The binder covers a mostly helical surface of its target, a UBA domain-containing protein from Bacillales. Here an exposed phenylalanine and several aliphatic side chains form a hydrophobic patch, with charged residues nearby. All structures and outcomes below are computed predictions, plausible but untested by experiment.

Target sequence: MEMNMTEEKTYLRKLVTLGFSATKTSIKLISEGRYDLALHYLSKANTHFVALENYVYSKDEKIMREEFIDAVVAFNNFYEEVLTNIRTSHSHQHSFIYFDDFKRKLVPVVGLVDSNIDLELN

Starting design, a 65-residue minibinder: DIGLSEDDWTIVLDFADAIYPKVSSEEEFKEVVREYLREKNIGGLDEKQIEAAANVLAFFEFVGD

Predicted structure:
Amino acid sequence: MEMNMTEEKTYLRKLVTLGFSATKTSIKLISEGRYDLALHYLSKANTHFVALENYVYSKDEKIMREEFIDAVVAFNNFYEEVLTNIRTSHSHQHSFIYFDDFKRKLVPVVGLVDSNIDLELN
Amino acid sequence: DIGLSEDDWTIVLDFADAIYPKVSSEEEFKEVVREYLREKNIGGLDEKQIEAAANVLAFFEFVGD
Repeated sequence: MEMNMTEEKTYLRKLVTLGFSATKTSIKLISEGRYDLALHYLSKANTHFVALENYVYSKDEKIMREEFIDAVVAFNNFYEEVLTNIRTSHSHQHSFIYFDDFKRKLVPVVGLVDSNIDLELN
Repeated sequence: DIGLSEDDWTIVLDFADAIYPKVSSEEEFKEVVREYLREKNIGGLDEKQIEAAANVLAFFEFVGD
């Protein structure tokens, strides 16, 4: 159950990477009009972000929690926008705006979990 | 903290999307992005911030490849 800092970073990186990869695939499929497949990949992405959220809430530590939660909220907003547009046959133009917002909220998270990115700026 | 505003991130993200299909490698992508940020002086970033921004943008474009 207990992980050291390196194992924790690796686990979080996996969740973020797989979650974002699936989200990227979903928005591409939306642009192609392949909505059933897009929803499948959104569900796959959601599994990873739910795991991320549960992990963050299981920690009593304060630091970095807000950035992870903000990113998950932005993902949920994107997911809900896609679902709404499919259910109501609305244009998906706004889904790309929500996707860009999700990317912006993910910036600090990527920096924390990706060993090739140093976001500890003094 | 990379120090870019929301408007600056919109500009930089659009640039990254536009250049991604024109580069032949992740390293070339990062070099093009770093040079763009230096030349345009977007957000007044120092070299450490420019490197971090390029790495984050590469993550967004190359994850899943």

The binder's third helix lies against the patch, with V56 on target V107, F59 on target F20 and V110, and F60 among target F20, K103, L106 and V107. Target K24 hydrogen bonds to the backbone around the end of that helix. From the binder's first helix, W9 rests on target R104 and V107. Each round makes changes to the best design so far, called the reference.

Round 1 tries F60W, and as far as predicted binding goes, it is highly detrimental. The phenylalanine nestles between target F20, L106, V107 and the hydrocarbon stem of K103, whereas the tryptophan variant cannot be placed reliably on the target. The larger double ring probably does not fit this space.

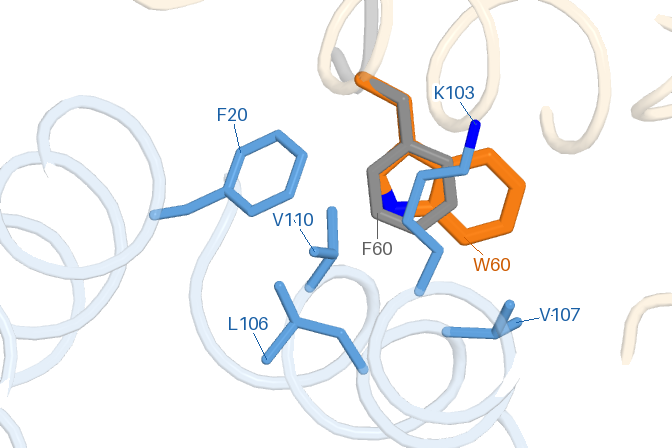
F60W beside target F20, K103, L106, V107 and V110, with the old side chain gray, the new one orange and target residues blue. Throughout, dashed lines are the polar contacts of just the one model drawn; only those that persist from model to model count as bonds in the text.

In round 2, the L57M variant is predicted to bind about as tightly as the reference. Although position 57 lies in the binder's third helix, neither leucine nor methionine keeps contact with the target here. Leucine stays.

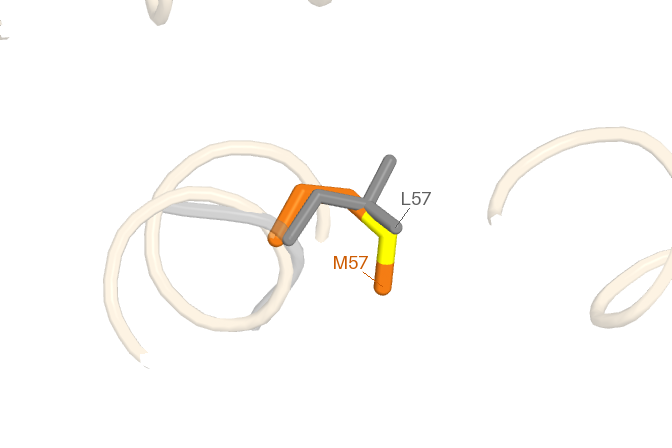
L57M, with no target residue near enough to draw.

Round 3 combines E6Y, K48E and Q49E, and the modelled affinity roughly equals that of the reference. In the first helix, tyrosine still leans on target R104, but loses both glutamate's salt bridge to it and an unfavorable approach to target D101. These effects may cancel. In the third helix, K48 only grazes target D118, and neither new glutamate engages the target. None is kept.

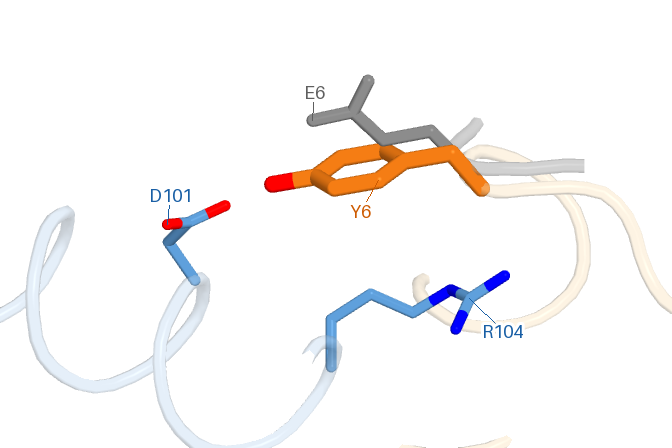
E6Y with target D101 and R104.

Introduced in round 4, T10D has essentially no effect on predicted binding. The first-helix threonine just brushes target R104, while aspartate forms a salt bridge with it. An exposed ion pair competes with water, which may be why it adds so little. The reference stands.

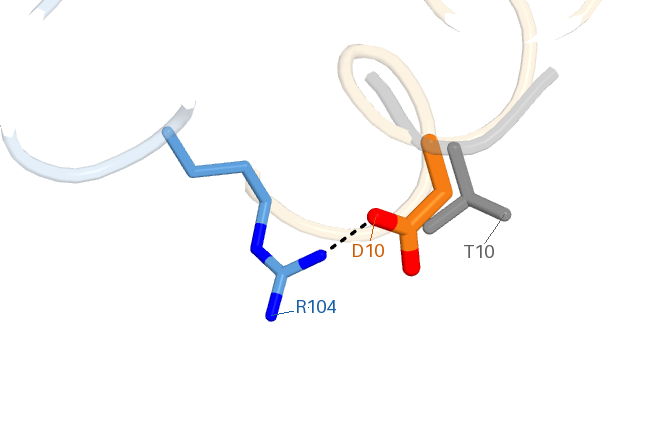
T10D with target R104.

Round 5 brings N55D, F59S and E61R, which together are very harmful to computed binding. In the reference's third helix, N55 touches target I117 and hydrogen bonds to the backbone of N116, F59 covers target F20 and V110, and the E61 backbone meets target K24. The variant has no dependable placement. Serine strips away hydrophobic surface and arginine brings positive charge near a lysine, but their effects cannot be separated.

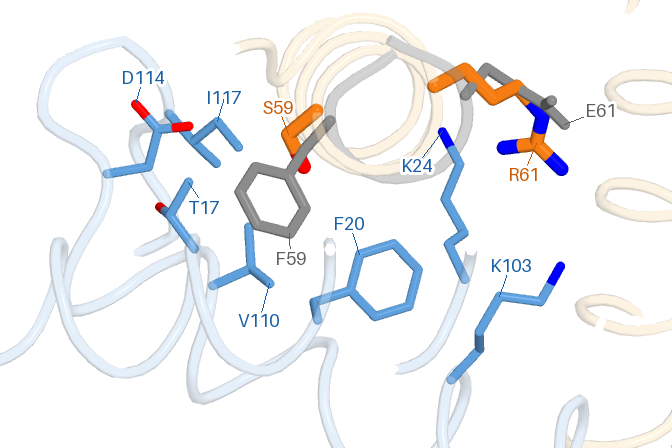
F59S and E61R overlaid on the reference pose, near target F20, K24, K103 and V110.

In round 6, the variant with D17E, F59I and F62W is expected to bind far less tightly than the reference. Binder D17 and F62 only skim target K103 and K24, respectively, while F59 sits on the patch. No convincing complex emerges afterward. Isoleucine may be a poor substitute for a flat ring, though the other changes could contribute.

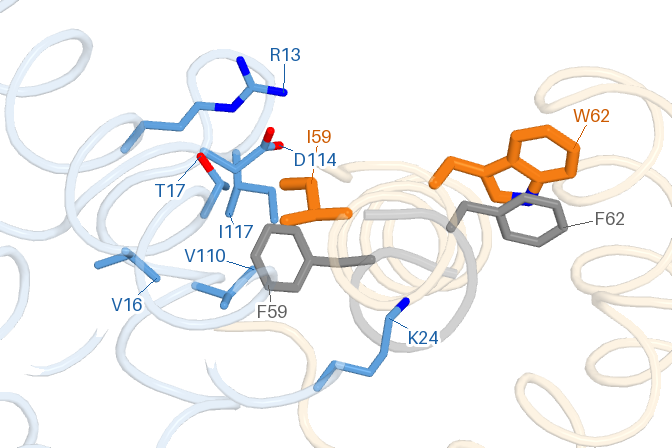
F59I and F62W with target V16, T17, K24, V110 and I117.

The predicted affinity conferred by S5T in round 7 about matches that of the reference. This binder loop position makes no lasting target contact with either side chain, so the extra methyl group presumably has nothing to meet. Serine remains.

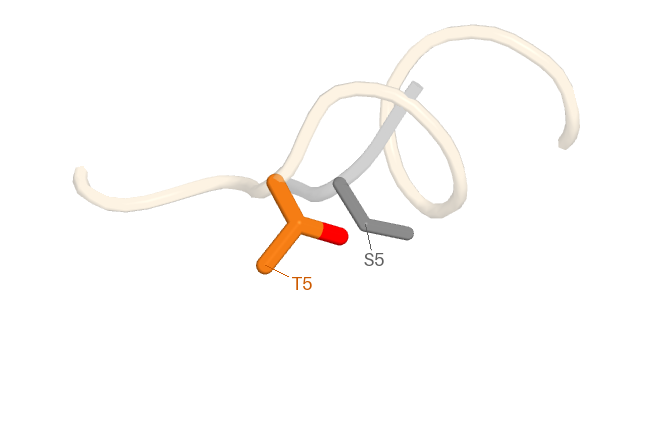
S5T, with no target residue within drawing range.

Introducing D17L, F59V and V63P in round 8 severely impairs modelled binding. Binder D17 is peripheral, but F59 and the loop residue V63 both lie against target F20, and V63 also reaches target S21 and K24. The variant's position on the target is uncertain. Disturbing the packing around F20 is a plausible cause, although no single change can be blamed.

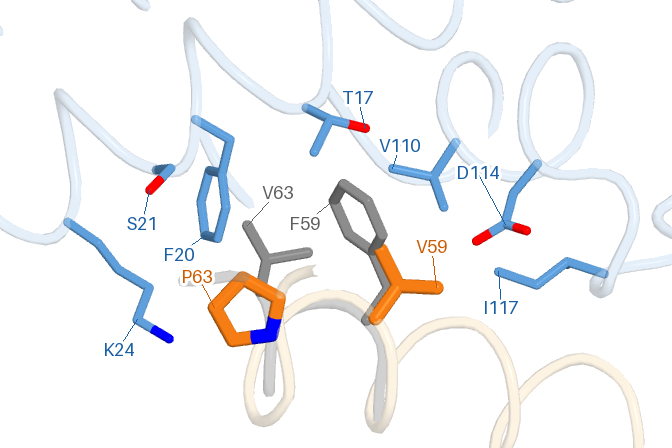
F59V and V63P overlaid on the reference pose, near target F20, S21, K24 and V110.

Round 9 tries D1S, T10D and E61P, and for predicted binding the combination is beneficial. The binder's first residue gives up glancing contacts with target L119 and L121, D10 pairs with target R104, and binder E6 no longer sits near the like charge of target D101. P61 preserves the backbone hydrogen bond to target K24, and its ring may steady the helix end. T10D alone is neutral in round 4, so the gain seems to need at least one of its companions. All three enter the reference.

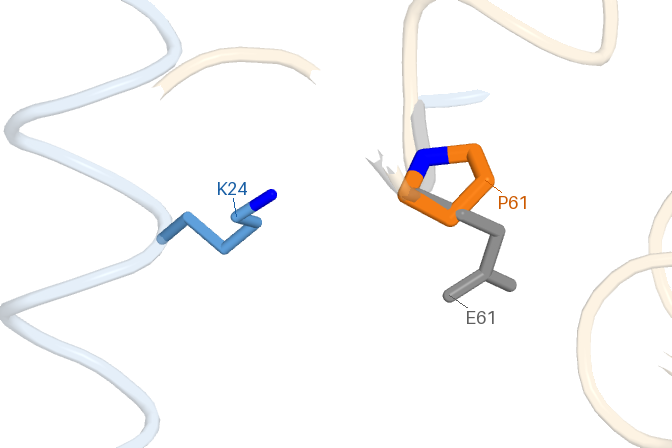
E61P with target K24.

In round 10, the D17E complex is computed to be about as tight as the new reference. There, D17 in the binder's first helix forms a salt bridge with target K103 but lies close to target D100. Glutamate keeps neither interaction, perhaps shedding attraction and repulsion in equal measure, and binder L13 loses its packing on target R104. Aspartate is retained.

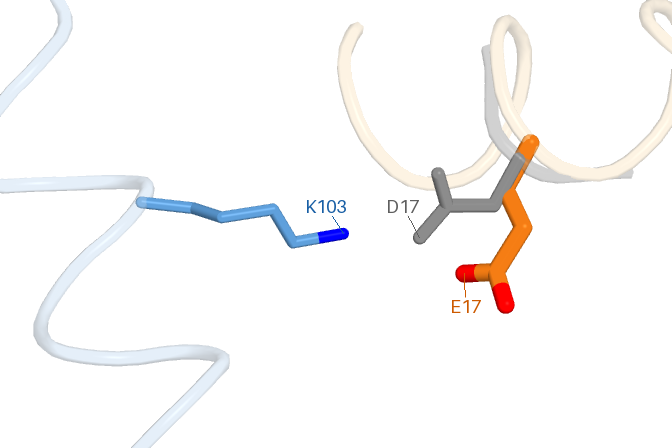
D17E with target K103.

Round 11 combines D10E, N55E and F60L, whose predicted affinity trails the reference by a wide margin. E10 lets go of the salt bridge to target R104, which binder D14 picks up. E55 still touches target I117 but puts negative charge near target D114. L60 stays on the patch, trading target V107 for V110, while binder F59 comes off target F20. Both poorer packing and repulsion could be responsible.

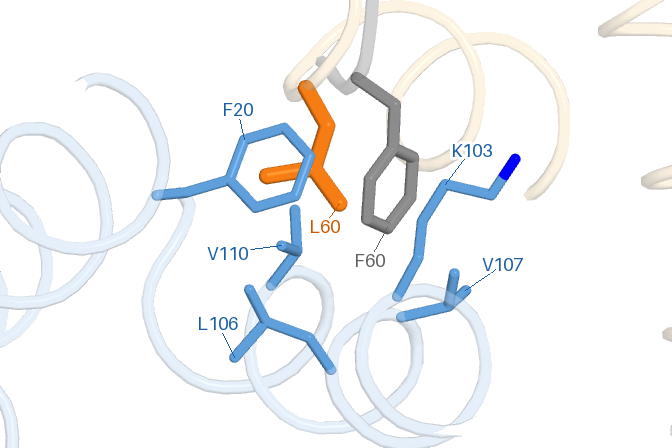
F60L with target F20, K103, L106, V107 and V110.

When A52V, N55G and F59L are introduced in round 12, they greatly weaken predicted binding. In the reference, A52 and N55 lie by target I117, and F59 now spans target V16, T17, F20 and V110. The variant finds no well-defined bound position. Leucine may cover less of this broad surface, and glycine both removes a side chain and tends to loosen helices.

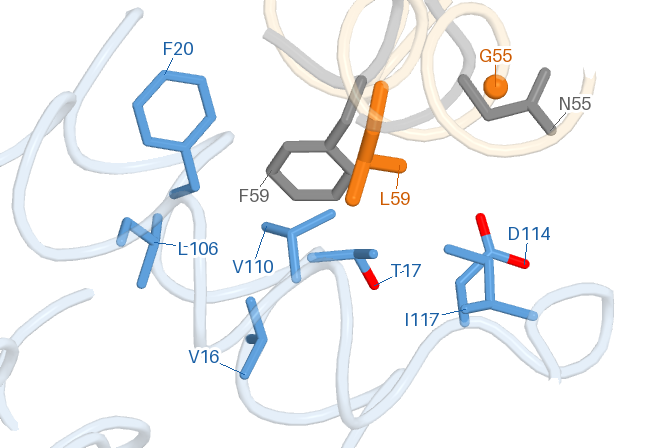
F59L and N55G with target V16, T17, F20, V110 and I117.

Round 13 makes W9K, D10E and F60I, a set that is strongly detrimental to modelled binding. Lysine abandons tryptophan's contact with target V107. I60 touches the same target residues as phenylalanine, yet binder F59 again loses target F20. E10 keeps its salt bridge to target R104, and binder D14 and D17 join it. Added ion pairs apparently cannot make up for lost aromatic packing.

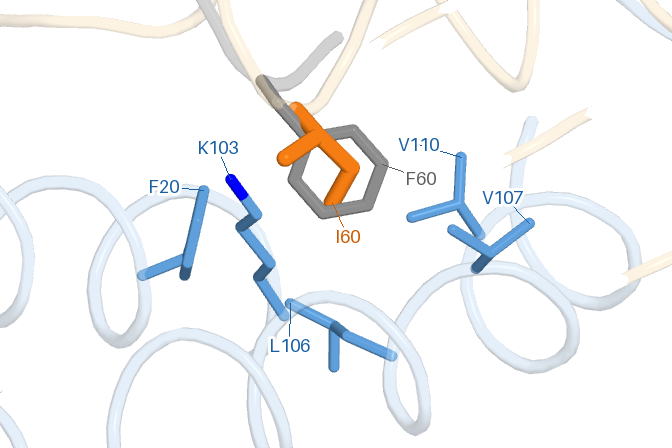
F60I with target F20, K103, L106, V107 and V110.

In round 14, the variant carrying W9F, L13I and F60A is predicted to bind much less tightly than the reference. Beforehand, binder W9 rests on target V107, L13 on target R104, and F60 in the middle of the patch. Afterward, no trustworthy arrangement is found. The gap left by alanine is a likely contributor, possibly compounded by the smaller ring at position 9.

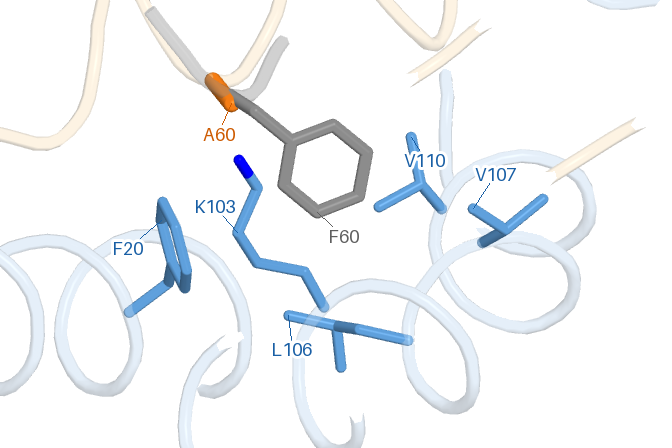
F60A overlaid on the reference pose, near target F20, K103, L106, V107 and V110.

Round 15 tries L57M on the current reference, and the expected affinity exceeds that of its parent. Leucine has no stable target contact, but the longer, flexible methionine reaches target V107. Elsewhere, binder F60 gains packing on target V110, L13 on target K103, and D14 forms a salt bridge with target R104. The same change is neutral in round 2, so its value appears to depend on the changes from round 9. M57 is carried forward.

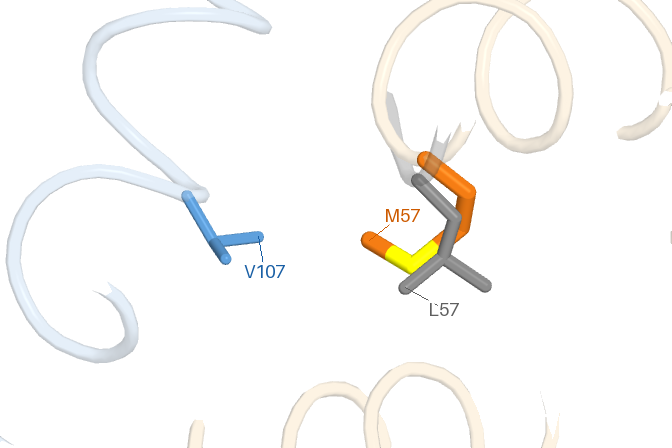
L57M with target V107.

Introduced together in round 16, E6K, L37I and F62Y improve predicted binding. Binder position 6 loses a faint contact with target K105, position 37 in the second helix stays out of the interface, and tyrosine at 62 grazes target K24 just as phenylalanine does. These contacts do not explain the gain. All three changes are kept.

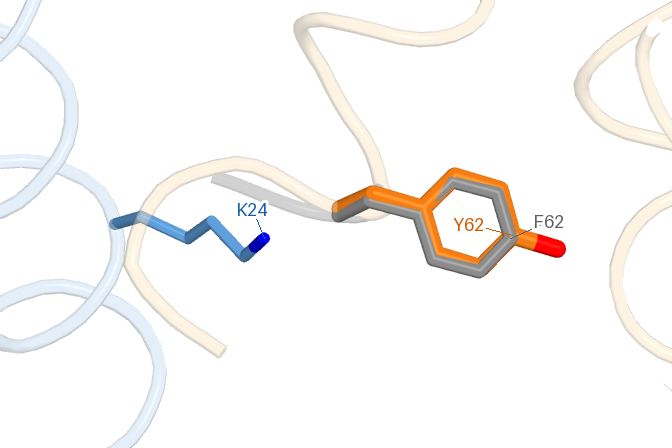
F62Y with target K24.

The round 16 design is the best overall. It carries D1S, E6K, T10D, L37I, L57M, E61P and F62Y, has a confidently modelled interface, and is predicted to bind far better than the start.

Final sequence: SIGLSKDDWDIVLDFADAIYPKVSSEEEFKEVVREYIREKNIGGLDEKQIEAAANVMAFFPYVGD

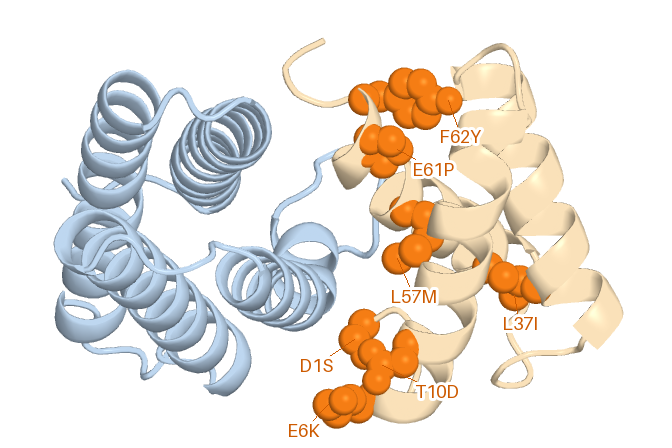
The whole final complex, with the target pale blue, the binder pale orange and side chains that differ from the start as orange spheres.

The predictions favor a binder with phenylalanine at both 59 and 60, the first spread over target V16, T17, F20 and V110, and the second seated among target F20, K103, L106, V107 and V110. Hydrophobic side chains at binder W9, V56 and, in the right background, M57 surround target V107. The binder backbone at 60, 61 and 63 should stay available to target K24, an arrangement compatible with proline at 61. Along the first helix, aspartates at 10 and 14 pair with target R104 and one at 17 with target K103, while L13 packs against both basic residues.

The main thing to avoid is replacing either central phenylalanine. Every variant that does so is predicted to bind far worse, although only F60W is tested alone. Glycine or an acid at binder position 55, and loss of W9, also warrant caution, though they appear only alongside such replacements. Salt bridges at the rim seem best treated as support for the aromatic packing, since adding one alone brings no predicted gain.